# Mutations in a minibinder directed at isopentenyl-diphosphate Delta-isomerase

The target was isopentenyl-diphosphate Delta-isomerase from Actinomycetes, an enzyme of isoprenoid biosynthesis. Its binding site consisted of a stretch of beta strand flanked by loops and helices.

Target sequence: MVRRIVELVDARGTTLGECPVEEAHQPPGRLHRAFSIMLFDEQDRVLLQRRALSKSRFPGLWANTCCSHPAAGEDVAESAAKRLDEEMGLRVGELREVGTFVYQALDGQGAAEHEFDHVLMGDLDSSAELSPDREEIEELAWLPYAELVSDAASRPERYAPWIPGVIALIERARSAN

Starting binder, 63 residues: RKEELKKMMKEMYETMRQHYKEMLEEAEEEGDEEEIQEIIEQAQLMFMTFAYRYKAEMKKLNQ

Backbone model:
């Protein structure tokens, strides 16, 4: 098994070091760099994934298009683009970072998330062919963005705990334009 | 199991609180009012999400 390495950071995102991903996720969690991608189609729908039931953290919950950890020393947008290809077979155009936030969460298995999360937006044609990695993704769905915002607020138990933060940053970016 | 969850959640809460405190102190020193407001709103949202998750996990343990 190849051990994944995550980049440890302070609250401002300044690199402090590295550690194995498993170590970073032991409670209370060590703050590390991550990214979350949300892809929009031409009808203002977002591509959501439901996390595979086999995942060790937050299995079966709905989340943004894709998330992961950048490789050590790798640019966040470049790492995000690689992960989209790996998890979904997608090559997208520009991924635009719209902000960062820090969150912590505990899942029912005793693992902790403590992430400095870079939120990125991109565009995807609604007819794009998807090749989901079934070890990571249980199902995919297009949902109107306004419906995601409403459903995540009224039914938060359906969603990964970082979704409210992702939505807040997307809302801020869209309002600034 | 409940006592272990409470301890872990308390530690996580304090860590998150400290991180947002540091972010706010820096923004206040710089006088960036827009950033201060954004950090406050982000903190409120993250703590509400945290509280919701805590309640959900406690509910599972009562079943």

The binder's first helix lay along the target's Ala11, Arg12, Pro27, Pro28, His114 and Val102 to Leu106. Its second helix ran from the target's Arg172 past Phe101, Tyr103 and Pro164 to Pro156 and Glu157.

All structures and binding outcomes here were computed, not measured. Each variant was made from, and compared with, the best design so far, called the current lead. Mutations always refer to the binder.

## Glu26Asn

Glu26, in the first helix, packed against the target's Arg12 and formed a salt bridge with it. With asparagine there, the score was essentially unchanged. Asn26 kept the packing without the charge pair, suggesting that the salt bridge contributed little.

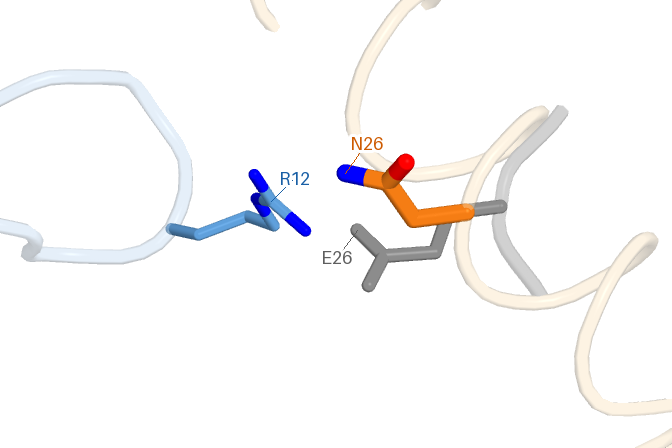
Glu26Asn beside target Arg12, with the old side chain in gray, the new one in orange and target residues in blue. In every panel, a dashed line is a polar contact in that particular model; the text follows the consensus of the predictions, so the two can differ.

## Phe50Gln

Phe50, in the second helix, only grazed the target's Gln104. The glutamine variant was superior by the score and became the current lead. Gln50 hydrogen-bonded to the backbone of that residue, and binder Met16 gained packing on the target's Val102 and Tyr103. An amide probably suited the exposed strand backbone better than a ring unable to form such a bond.

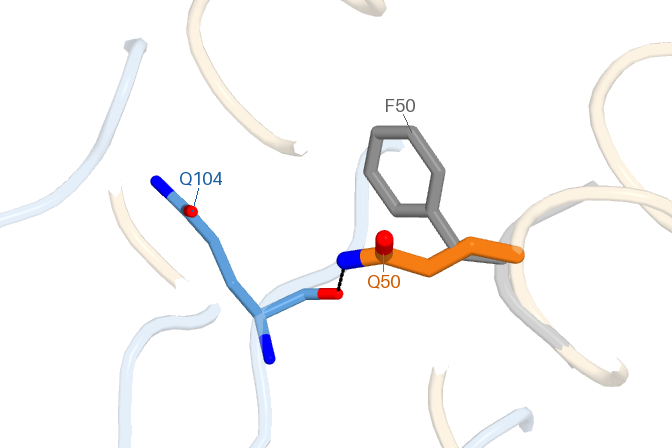
Phe50Gln with target Gln104.

## Tyr52Phe

Tyr52, in the second helix, rested on the target's Pro156 and Glu157 and hydrogen-bonded to the latter. Removing its hydroxyl weakened the modelled interaction. Phe52 had no stable target contact, and binder Gln50 lost its backbone bond. In this background, the hydroxyl may have helped hold the ring in place.

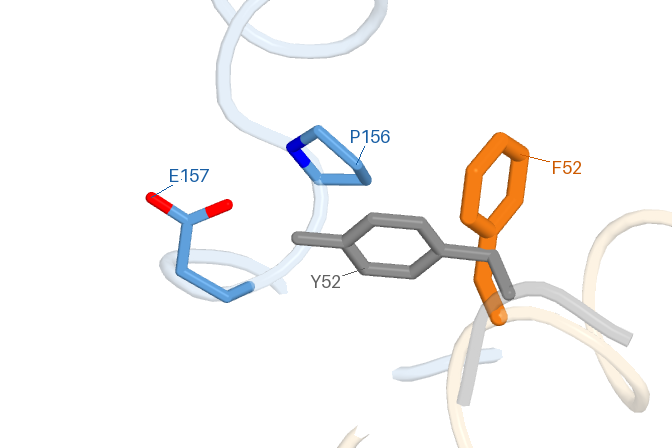
Tyr52Phe with target Pro156 and Glu157.

## Glu38Arg

Glu38, early in the second helix, packed on the target's Arg172 and formed a salt bridge with it. Reversing the charge left the design about as likely to bind, by the model. Arg38 retained the packing and hydrogen-bonded to the backbone of target Thr100. Binder Glu41 took over the salt bridge, which may have compensated.

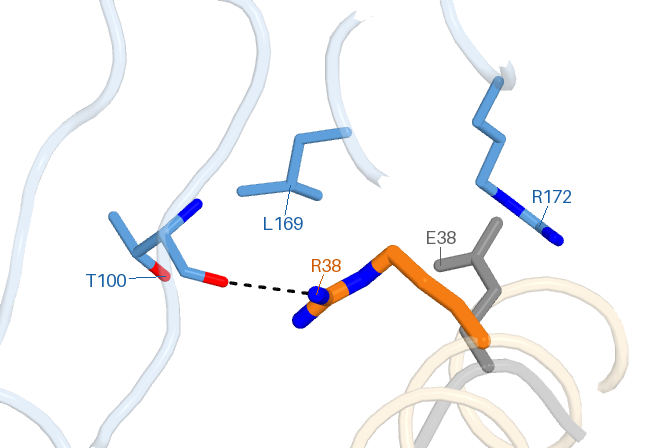
Glu38Arg with target Thr100, Leu169 and Arg172.

## Tyr20Trp

From the first helix, Tyr20 hydrogen-bonded to the backbone of target Val102. Tryptophan proved inferior by the score. It made only marginal contact with the valine, while binder Met16 lost packing on the strand and binder His19 lost its bond to target His114. The bulkier indole apparently could not reproduce the reach and direction of the tyrosine hydroxyl.

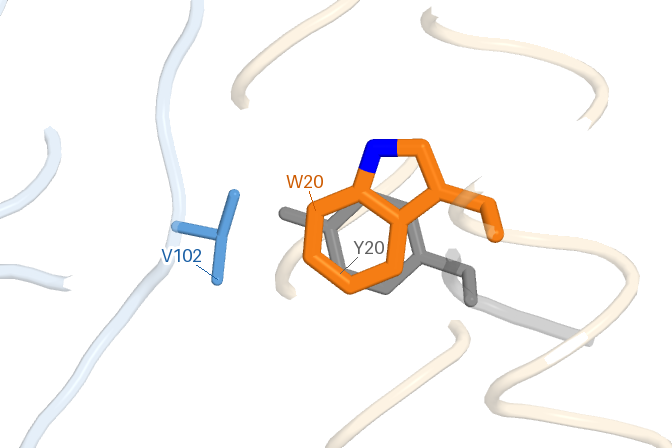
Tyr20Trp with target Val102.

## Met12Gln

Met12, in the first helix, lay against the target's Gln104, Ala105 and Leu106. The modelled interaction became weaker with glutamine. Gln12 merely brushed the leucine, the binder shifted, and its Met8 and Met16 lost packing contacts. A long polar side chain may have been hard to accommodate against this largely nonpolar patch.

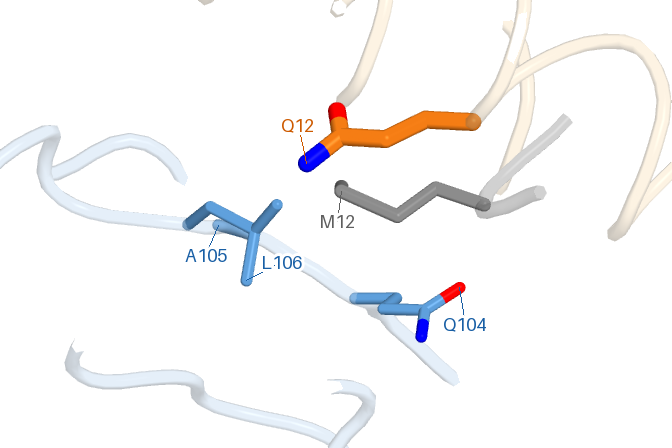
Met12Gln with target Gln104, Ala105 and Leu106.

## Leu45Met

Leu45, midway along the second helix, packed on the target's Pro164. The methionine variant was far less likely to bind, by the model. No reliable bound arrangement emerged, so its contacts could not be assessed. The branched, less flexible leucine may have fitted this surface better, although that remained conjecture.

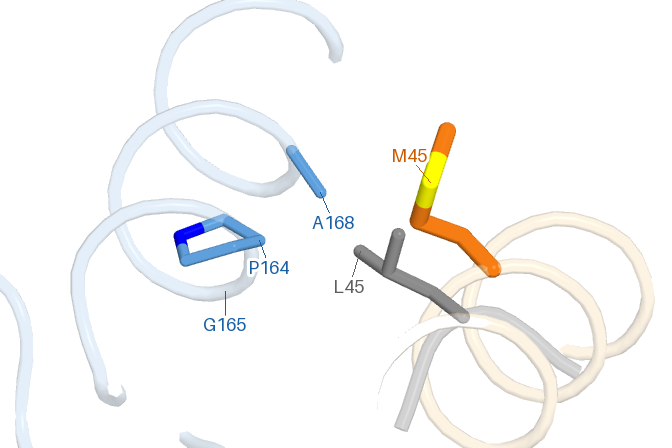
Leu45Met with target Pro164, Gly165 and Ala168.

## Met12Gly

This mutation removed the side chain with which Met12 packed on the target's Gln104, Ala105 and Leu106. The score stayed about level, and the current lead was retained. The binder shifted, leaving Gly12 in faint contact with target Gln104 and His114. Binder Met8 and Glu11 gained packing on target Pro28, and the Met8 backbone hydrogen-bonded to target Gln104. These gains may have offset the losses, which included packing by binder Met16.

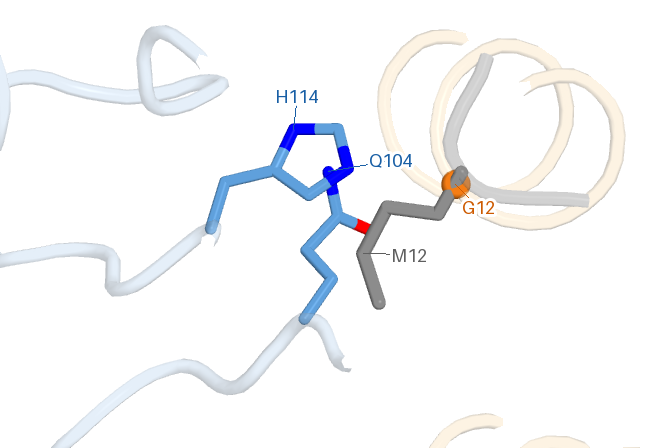
Met12Gly with target Gln104 and His114, with the old binder superimposed on the new pose.

## Glu57Leu

Glu57, late in the second helix, lightly touched the target's loop residues Asp107 and Gly108. Leucine strengthened the modelled interaction and was carried forward. Its own contacts remained light but extended to target Leu106, whose backbone gained a hydrogen bond from binder Arg53. Removing a negative charge near the aspartate probably helped, as may placing a nonpolar group beside the target's leucine.

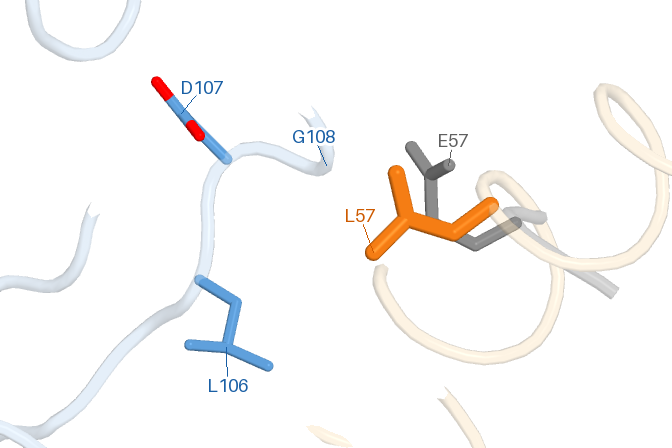
Glu57Leu with target Leu106, Asp107 and Gly108.

## Met16Leu

Met16, in the middle of the first helix, packed along the target's Val102, Tyr103 and Gln104. By the score, the leucine variant was inferior. Leu16 touched the same residues and some neighboring packing was gained, but binder Gln50 lost its backbone bond. The contacts did not clearly explain the result; branching may have disturbed the fit against the strand.

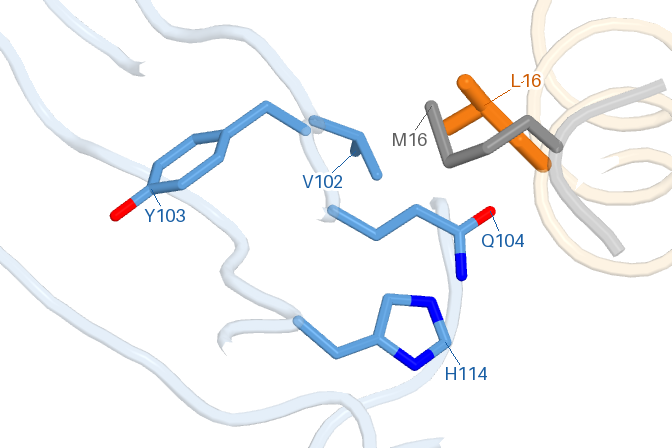
Met16Leu with target Val102, Tyr103, Gln104 and His114.

## Glu26Thr

Threonine replaced the glutamate that packed on and paired with the target's Arg12. The modelled interaction was neither appreciably stronger nor weaker, and the mutation was not kept. Like asparagine, Thr26 preserved only the packing, again suggesting that the charge was dispensable.

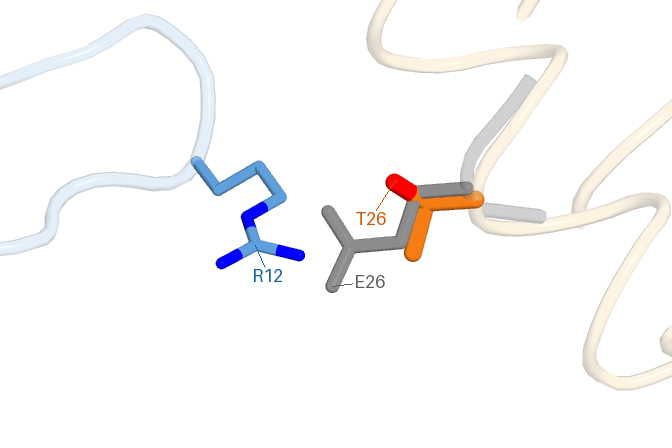
Glu26Thr with target Arg12.

## Leu5Pro

Leu5, near the start of the first helix, had only glancing contact with target Leu106. With proline, the design was much less likely to bind, by the model. Pro5 made no lasting contact, and binder Met8 lost its packing on target Pro27. Proline lacks a backbone amide hydrogen, so distortion of the helix was a likelier cause than loss of the leucine's small contact.

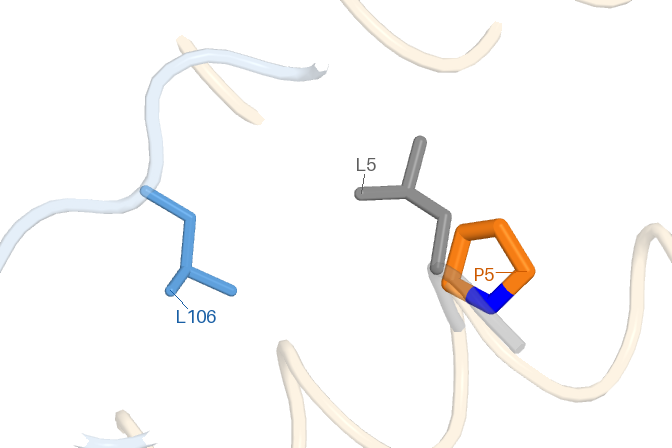
Leu5Pro with target Leu106.

## Thr15Ser + Arg53Leu

Thr15, in the first helix, skimmed the target's Gln104 and His114. Arg53, in the second, packed on target Pro161 and hydrogen-bonded to the backbone of target Leu106. Together, the mutations made the modelled interaction far weaker.

Ser15 had no consistent contact, and Leu53 packed on target Ala105 and Pro161 without the hydrogen bond. The binder shifted, gaining packing through its Leu45 and Met48 but losing contacts through its Met16 and His19. Loss of the threonine methyl or the arginine's polar reach could have been responsible, but neither was tested alone.

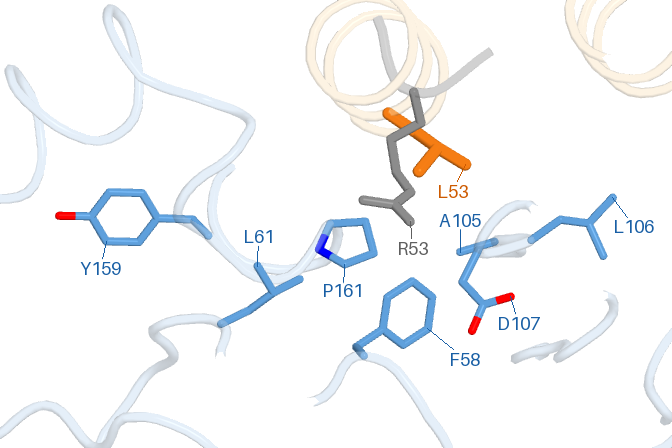
Arg53Leu with nearby target residues, including Ala105, Leu106 and Pro161.

## Met12Gly with Leu57 present

Met12 still packed on the target's Gln104, Ala105 and Leu106 when glycine was tried in the lead containing Leu57. This variant was superior by the score and became the current lead.

Gly12 scarcely touched target Pro28 and Gln104. Binder Glu11 gained packing on that proline, and binder Thr15 and Met16 on target His114, although other contacts were lost, including the Gln50 backbone bond. Removing the side chain may have let the helix settle differently. The earlier neutral result suggested that the benefit depended on Leu57.

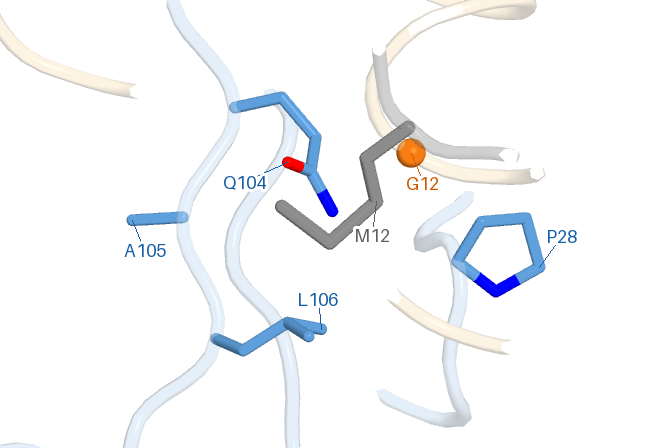
Met12Gly with target Pro28, Gln104, Ala105 and Leu106.

## Met8Glu

Met8, in the first helix, packed on the target's Pro27. Glutamate made the design more likely to bind, by the model, and was retained. Glu8 packed on both Pro27 and Leu106 of the target, while binder Thr15 lost packing on target His114. No new salt bridge explained the gain. The methylene groups may have supplied the packing while the carboxylate stayed solvated.

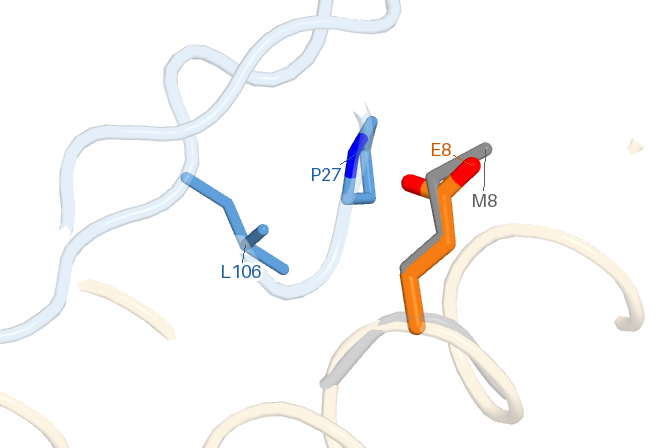
Met8Glu with target Pro27 and Leu106.

## Glu38Phe

In the current lead, Glu38 packed against the target's Arg172. The phenylalanine variant was markedly inferior by the score. Phe38 added packing on target Leu169, but across the interface binder Thr15 lost target Pro28, and binder Met16 and His19 lost packing and hydrogen bonding, respectively, with target His114. Since arginine had been tolerated, a rigid ring unsettling the fit was a more plausible cause than loss of negative charge.

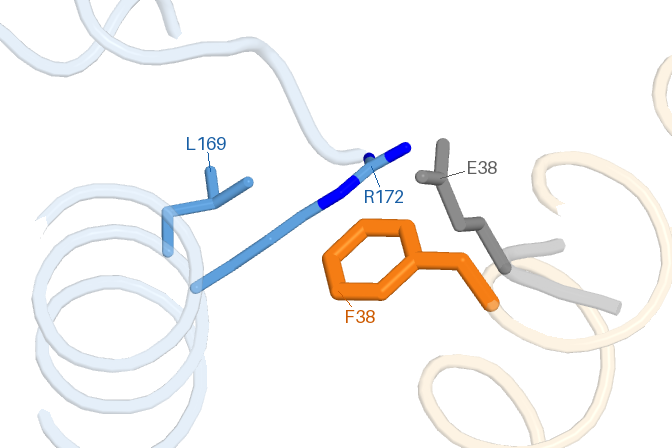
Glu38Phe with target Leu169 and Arg172.

## His19Asp + Glu26His

His19, in the first helix, packed on the target's Ala11, Leu31 and His114 and hydrogen-bonded to the last. Glu26 packed on target Arg12 and formed a salt bridge with it. The modelled interaction grew stronger with this pair of mutations, and both were carried forward.

Asp19 kept the hydrogen bond and packed on target Ala11 and Val102, while His26 packed on and hydrogen-bonded to target Arg12. A carboxylate may have been a better partner for the target's histidine, but the two contributions could not be separated.

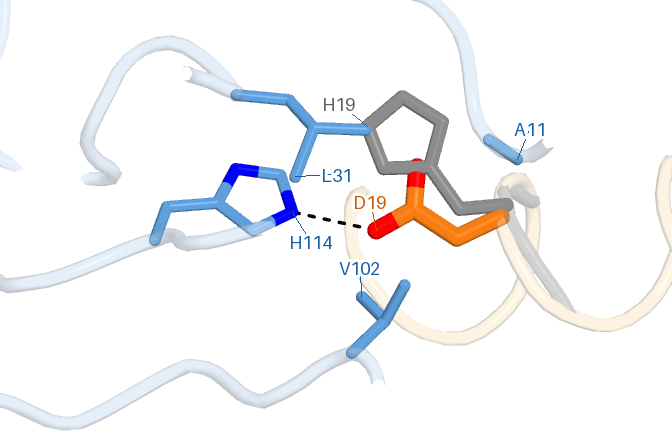
His19Asp with target Ala11, Leu31, Val102 and His114.

## Met9Tyr + Tyr52Phe

Met9, in the first helix, packed on target Leu106, while Tyr52 packed on target Pro156 and hydrogen-bonded to target Glu157. The double mutant scored about the same as the current lead and was not adopted.

Tyr9 only grazed the leucine. Phe52 lost the hydrogen bond but this time packed on both target residues. Binder Arg53 gained backbone bonds to target Leu106 and Asp107, whereas binder Tyr54 lost contacts with target Gln104 and Leu106. The hydroxyl at position 52 thus appeared dispensable in this setting, though the effect of either mutation alone was unresolved.

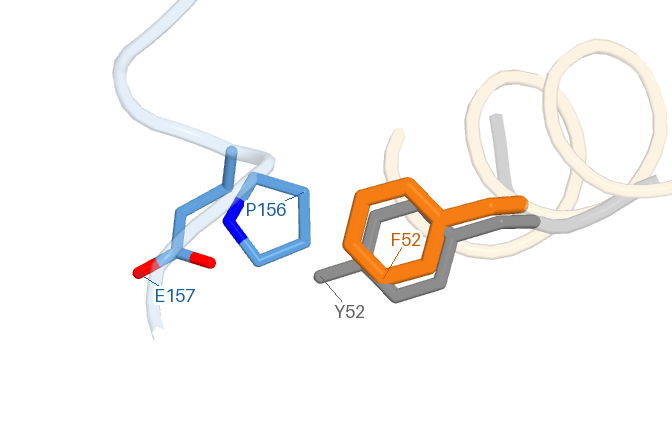
Tyr52Phe with target Pro156 and Glu157.

## The resulting design

The best design carried Met8Glu + Met12Gly + His19Asp + Glu26His + Phe50Gln + Glu57Leu. It was far superior to the starting binder by the score, and its interface was predicted with confidence.

Final sequence: RKEELKKEMKEGYETMRQDYKEMLEHAEEEGDEEEIQEIIEQAQLMFMTQAYRYKALMKKLNQ

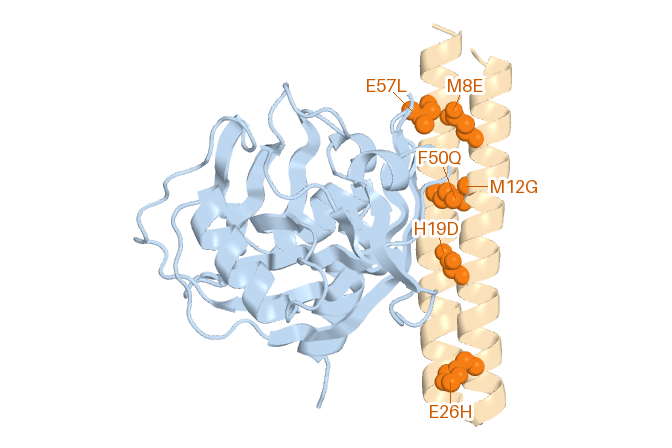
The whole final complex, with the target in pale blue, the binder in pale orange and side chains that differ from the start as orange spheres.

## What the predictions favored against this target

The predictions favored hydrogen-bonding side chains along the target's Thr100 to Gln104 strand. Binder Tyr20 and Gln42 reached its backbone, and binder Gln50 and Tyr54 bonded to target Gln104. Nonpolar packing accompanied these bonds: binder Met16 lay on the strand, Leu45 on target Pro164, and Met46 on target Phe101, Tyr103, Pro164 and Gly165. Positions 42, 46 and 54 were never mutated, so their roles rested on contacts alone.

Around this center, the model preferred leucine to glutamate at binder position 57, near target Asp107. With that leucine present it favored glycine at 12, and then glutamate at 8. Aspartate at 19, facing target His114, was favored together with histidine at 26. Tyrosine remained the safer choice at 52, beside target Pro156 and Glu157. The salt bridges from binder positions 26 and 38 appeared replaceable.

The predictions argued against proline at binder position 5, glutamine at 12, phenylalanine at 38, and Thr15Ser + Arg53Leu as a pair. Even conservative exchanges were unfavorable at Met16, Tyr20 and especially Leu45, suggesting that side-chain shape mattered there as much as chemical class.